# A minibinder on the surface of a bacterial regulatory protein

Let us begin with the surface that the binder covered. The target was a regulatory protein from Enterobacteriaceae, possibly just one domain of it. Its helices presented a tryptophan among aliphatic, polar and basic side chains, while nearby strands and loops added threonines, an arginine and a histidine.

Here is the target sequence: MTNQIYTFPTSGNARPKHVAHFLGVHISTVWRYVQRPDFPQPQTLSDGVTVFDAAEVRQWNEQRLSQKPQGDTKGVRLAKIRAEKRKQRQQQEAEHA

And here is the starting minibinder, 73 residues long: SMSLEELLRELLANKNDPVKKERAARILHAHIRKHGVLDEFFDLAEGLESDADQDFFYWFFKKYRELEAEAFQ

Every structure and outcome you will meet was computed rather than measured, with each effect judged by comparing predicted interfaces.

The binder lay against the target with its third and fourth helices. From helix 3, D39 and D43 formed salt bridges with target R32, and F42 rested on target W31 and R32. Helix 4 ran from target R15 and K17 past the strands and W31. Each variant was made from the best design so far and compared with it.

## Along helix 4

We start with Q54D. The binder's Q54 lay against target P16, K17 and I27 and hydrogen-bonded to the backbone of K17. Predicted affinity fell sharply, and the variant could not be placed on the target with confidence. Aspartate is shorter and has no amide to donate a hydrogen bond, so it probably could not stand in for glutamine, even near basic residues.

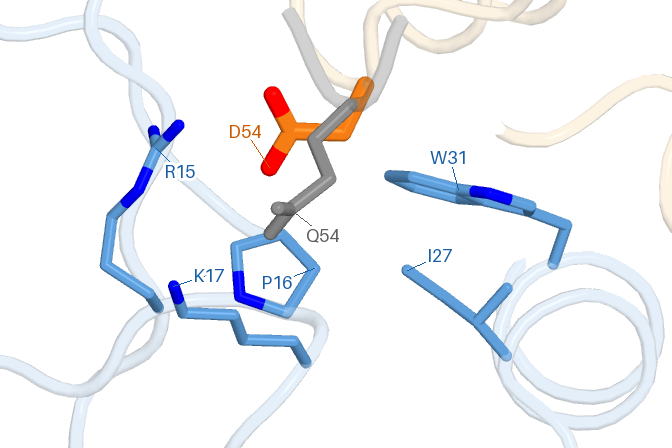
Q54D, with the old side chain in gray, the new one in orange, and target R15, P16, K17, I27 and W31 in blue. The close-ups each come from a single predicted structure, whose polar contacts are dashed; only those that persist from model to model count as bonds in the text.

Farther along the helix, R65K replaced an arginine that hydrogen-bonded to target Q41. Predicted affinity rose, and this became the best design so far. Yet the lysine only grazed target Q35, and binder E46 lost its hydrogen bond to target H26, so the contacts did not explain the gain. K65 was carried forward.

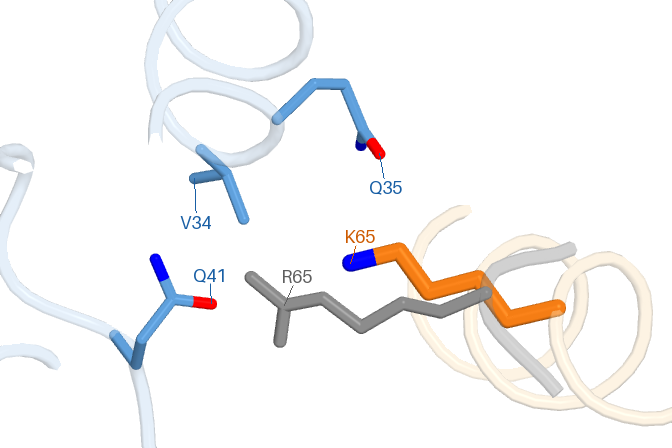
R65K beside target V34, Q35 and Q41.

Now take Y58T, in the middle of the helix, where the tyrosine nestled against target W31, P42 and T50. The result was a fall in predicted affinity. Threonine still touched W31 and T50, but the binder shifted. Its E46 and E49 gained hydrogen bonds around target H26 to S28, while its D55 lost its hold on target V49 and T50. The large ring may have helped seat the helix against the strands.

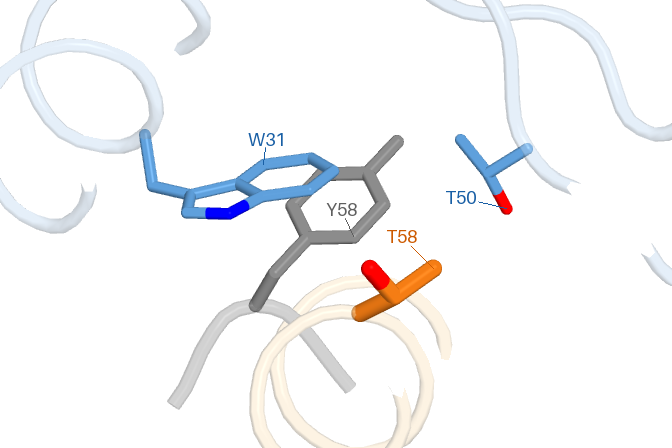
Y58T with target W31 and T50.

Y58L exchanged the same tyrosine for a medium-sized hydrophobic residue. Again predicted affinity fell. Leucine touched target P16, W31, T50 and F52, but not P42. New contacts appeared elsewhere, though binder D39 and D55 each gave up hydrogen bonding and E46 came off target H26. Hydrophobicity alone apparently did not replace the reach and flat shape of tyrosine, and Y58 stayed.

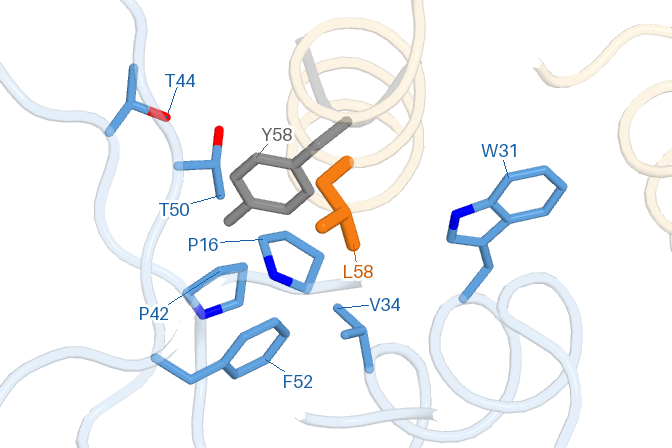
Y58L among target P16, W31, P42, T50 and F52.

## Around the target's histidine

Let us cross to helix 3 for E46Y. The glutamate lay against target H26 and S28, hydrogen-bonding to the S28 side chain and to the backbone of I27 and S28. Predicted affinity fell a long way. The tyrosine engaged only H26, through packing and a backbone hydrogen bond, and binder E49 also bonded to that histidine. A carboxylate suits the exposed backbone amides at the start of a helix, and the ring probably could not fill that role at target I27 and S28.

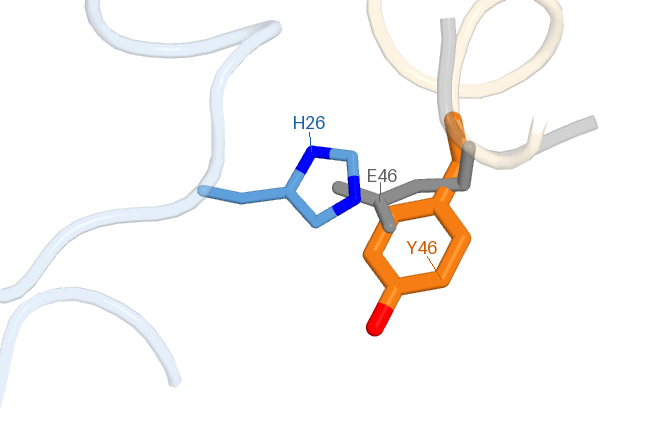
E46Y next to target H26.

## The basic patch and its neighbours

Q54Y put an aromatic ring in place of the binder's glutamine, which in the best design so far hydrogen-bonded to target W31. A large fall in predicted affinity followed, and no reliable binding arrangement emerged. The ring may have been too bulky and rigid for the space the glutamine occupied.

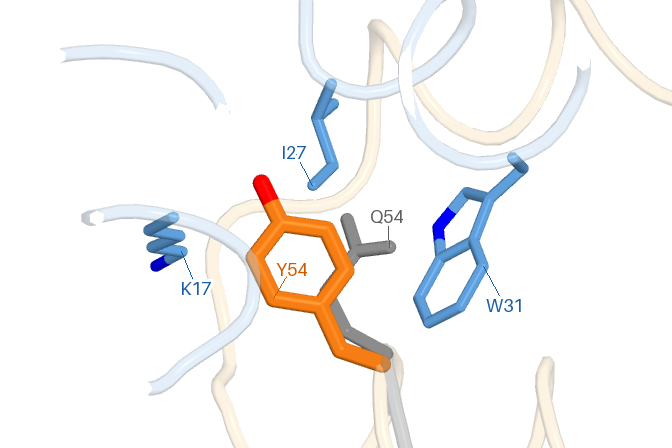
Q54Y with target K17, I27 and W31.

One turn earlier, D51Q removed the charge from an aspartate that touched target R15 and formed a salt bridge with target K17. Predicted affinity fell steeply. Glutamine still lay against K17 and hydrogen-bonded to it, and binder E46 regained its bond to target H26. Notice that contact survived while the charge pairing did not, which suggests that this basic patch needed an acidic partner.

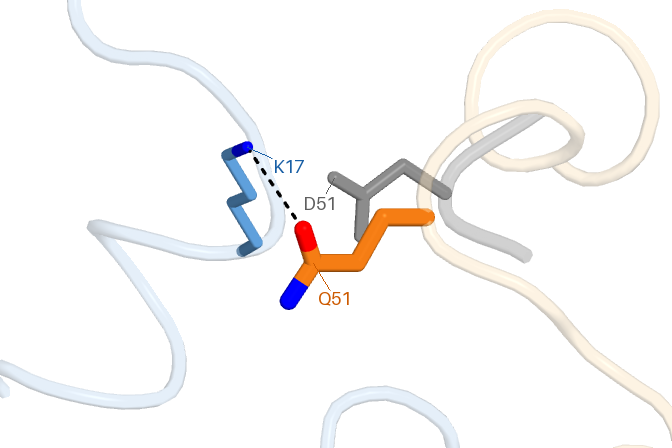
D51Q facing target K17.

What about keeping a charge and changing its reach? D55E lengthened an aspartate that formed a salt bridge with target R15, lay on G48 and V49, and hydrogen-bonded to both the backbone and side chain of T50. Predicted affinity fell heavily, leaving the binder's placement uncertain. Bonds to a backbone demand close geometry, and the extra methylene probably pushed the carboxylate out of position.

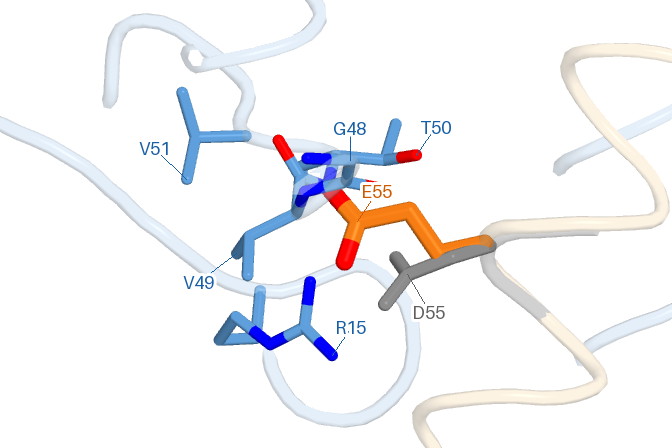
D55E with target R15, G48, V49, T50 and V51.

Back on helix 3, A45P replaced an alanine that just brushed target I27, S28 and W31. Here predicted affinity fell, and the proline made no consistent contact with the target. Proline lacks the backbone hydrogen that a helix uses for bonding, so it may have distorted the turn carrying binder E46.

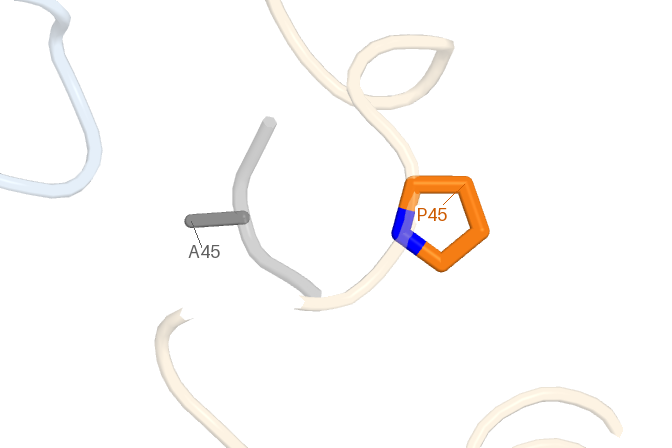
A45P on the binder, with no target residue close enough to be drawn.

Q54I offered a branched hydrocarbon where glutamine had hydrogen-bonded to target W31. The fall in predicted affinity was large. Isoleucine settled against target P16, and binder F61 against target Q35, but the bond from position 54 was gone. With acidic, aromatic and aliphatic replacements all faring poorly, the likely requirement was glutamine's combination of length and a neutral amide.

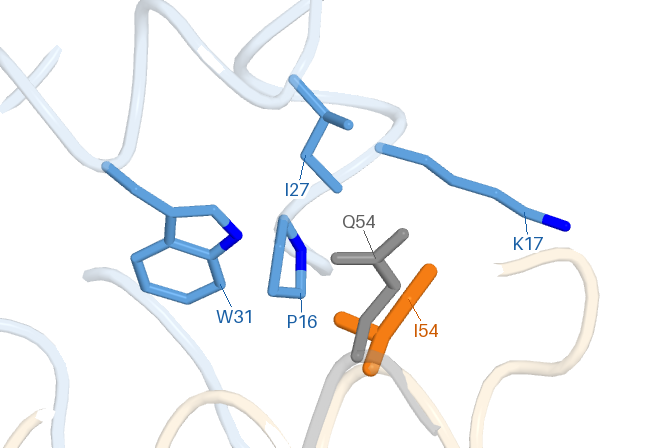
Q54I among target P16, K17, I27 and W31.

With D55H, an imidazole ring replaced the aspartate that linked target R15 to the strand at G48, V49 and T50. Predicted affinity fell far below that of the best design so far, and the model of the complex was unreliable. Histidine is bulkier and mostly neutral, so it presumably neither paired well with the arginine nor fitted against the strand.

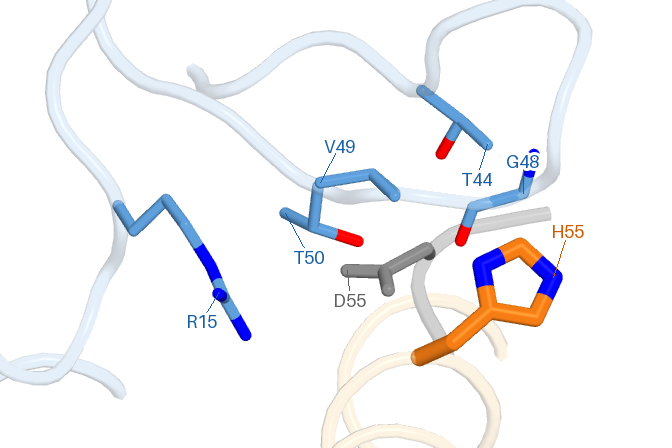
D55H near target R15, T44, G48, V49 and T50.

## The target's tryptophan and the binder's tail

F61M swapped a rigid ring on helix 4 for a flexible chain. The phenylalanine had rested on target W31 in the starting design, but in the best design so far it only skimmed target Q35. Predicted affinity rose sharply. Methionine fitted against target W31 and V34, probably because it could bend into a hydrophobic space that the ring filled poorly. This variant, carrying M61 and K65, became the best design so far.

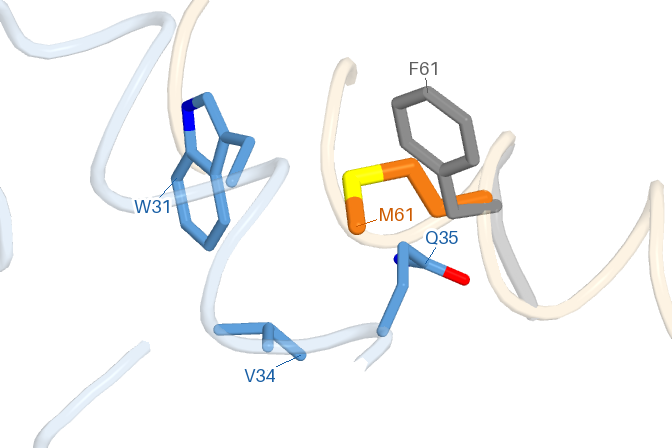
F61M with target W31, V34 and Q35.

M61A then trimmed that methionine, with its contacts to target W31 and V34, down to a methyl group. Predicted affinity fell steeply, and the binder found no convincing position. Alanine suits a helix well, so lost packing was the likelier cause. Simply removing the phenylalanine's bulk did not seem to account for methionine's advantage.

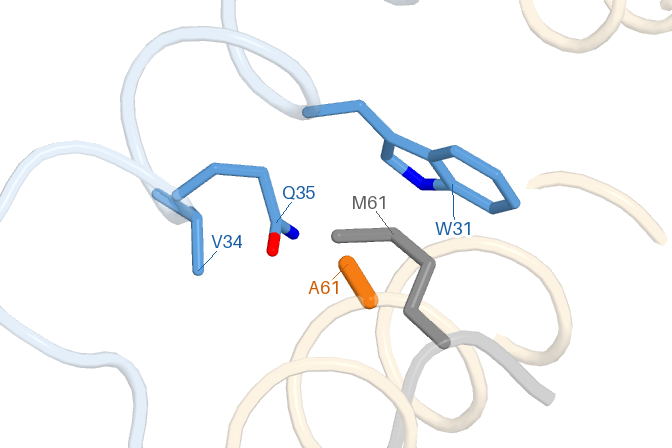
M61A beside target W31, V34 and Q35.

Out at the end of helix 4, F72N made a polar residue of a phenylalanine that had no lasting contact with the target. Predicted affinity was essentially unchanged. The asparagine made no lasting contact either, as we would expect outside the interface, and the mutation was not kept.

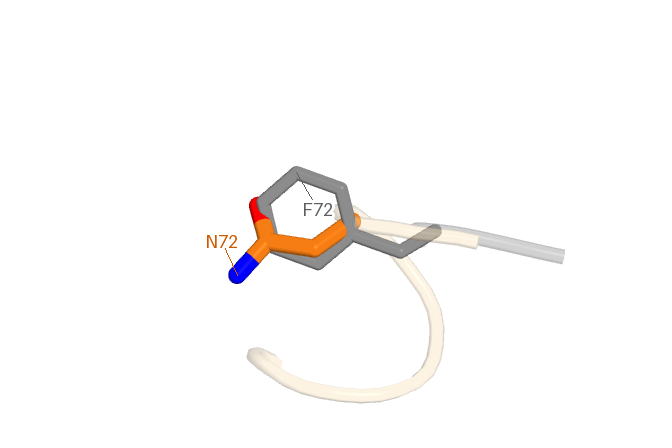
F72N on the binder, with no target residue near enough to show.

F57V shortened another helix 4 phenylalanine, this one lying against target W31. This time predicted affinity fell. Valine still touched W31, and binder E46 and Q54 picked up contacts with target H26 and I27, respectively. However, binder A45 left target S28, and E46 lost its bonds to the backbone of target I27 and S28. The ring probably both covered the tryptophan better and helped hold helix 3 in place.

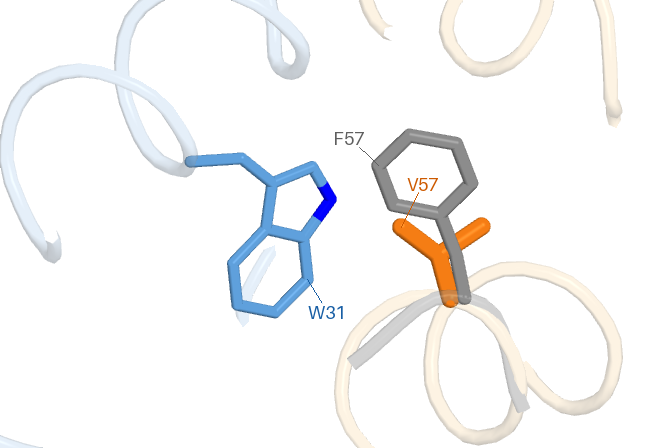
F57V against target W31.

Next door, Y58T was tried again, now with M61 present. The tyrosine still touched target W31, P42 and T50. In this background, predicted affinity fell by a wide margin. Threonine made only glancing contact with target P16, I27 and W31, and the binder moved, its E46 leaving target H26 and I27 for a salt bridge with R32. That both threonine variants shifted supports the idea that a large residue here positioned the binder.

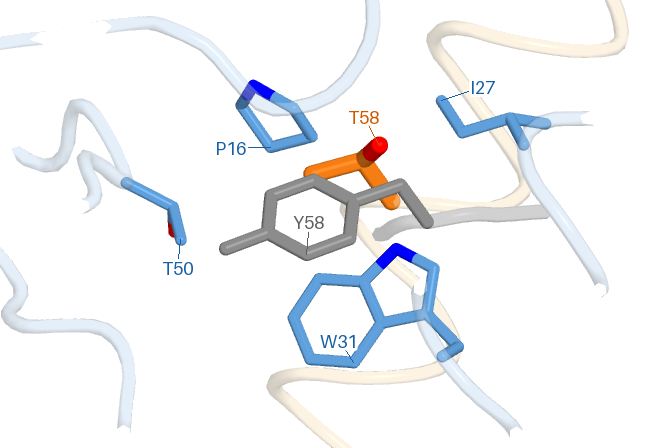
Y58T with target P16, I27, W31 and T50.

## A binder loop and the target's strand

G36P altered the loop leading into helix 3, where the glycine had no stable contact with the target. Predicted affinity fell. Proline had no stable contact either, so the interface offered no explanation. One possibility is that the loop needed a backbone shape that glycine allows and proline does not.

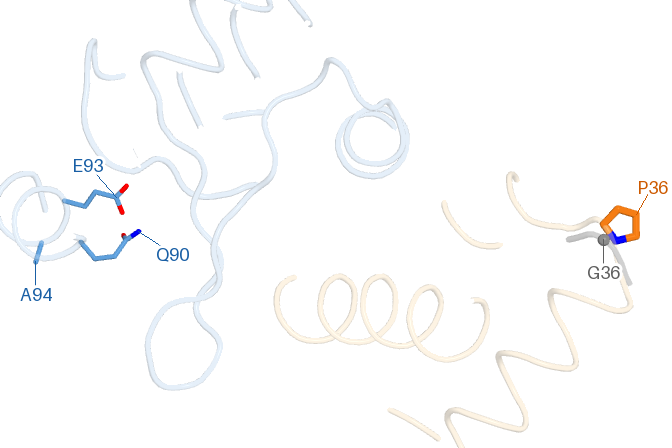
G36P with target Q90, E93 and A94.

D55S placed a small hydroxyl side chain where aspartate had paired with target R15, lain on G48 and V49, and bonded to T50. Predicted affinity fell greatly, with no dependable placement of the binder. Serine can hydrogen-bond, but it is shorter and uncharged. Taken with glutamate and histidine, it suggested that this site needed both the charge and the exact length of aspartate.

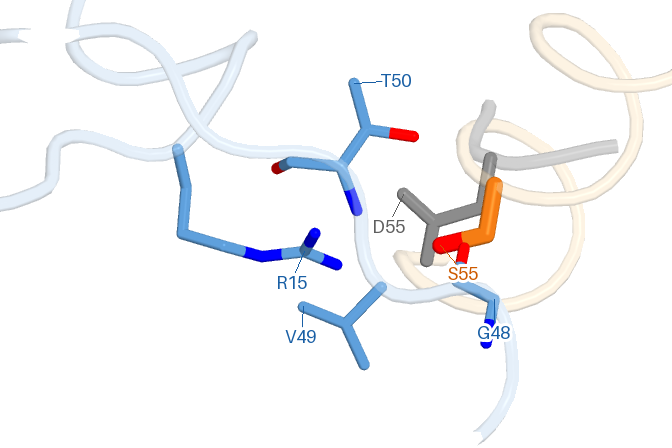
D55S with target R15, G48, V49 and T50.

## The interface as a whole

The best design overall was F61M/R65K, whose predicted affinity was far above that of the start and whose interface was modelled with confidence.

Here is its sequence: SMSLEELLRELLANKNDPVKKERAARILHAHIRKHGVLDEFFDLAEGLESDADQDFFYWFMKKYKELEAEAFQ

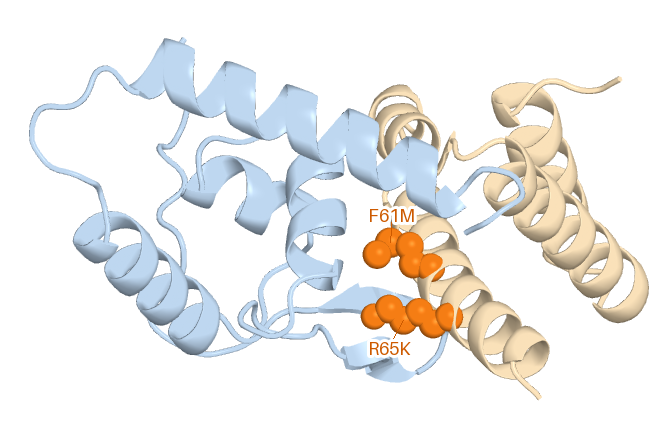
The whole final complex, with the target in pale blue, the binder in pale orange, and the F61M/R65K side chains as orange spheres.

So what did this target want from a binder? The predictions favored hydrophobic cover around target W31, supplied by binder F42, F57, Y58 and M61. Aromatic rings did best at 57 and 58, while at 61 a flexible methionine that also reached target V34 beat both phenylalanine and alanine. At binder position 54 they favored glutamine, hydrogen-bonded to that same tryptophan.

Around this centre, they favored precisely placed acids on the binder: E46 at the backbone of target I27 and S28, D51 opposite target K17, and D55 between target R15 and T50. Binder D39 and D43 paired with target R32, and binder K62 bonded to target T44, although these, like F42, were never varied. Lysine was preferred to arginine at binder position 65, for reasons that remained unclear.

The changes to avoid, according to the predictions, were shrinking the side chains around the tryptophan, replacing the binder's Q54, neutralizing its acids at 46, 51 or 55, lengthening D55 by even one carbon, and putting proline at 36 or 45.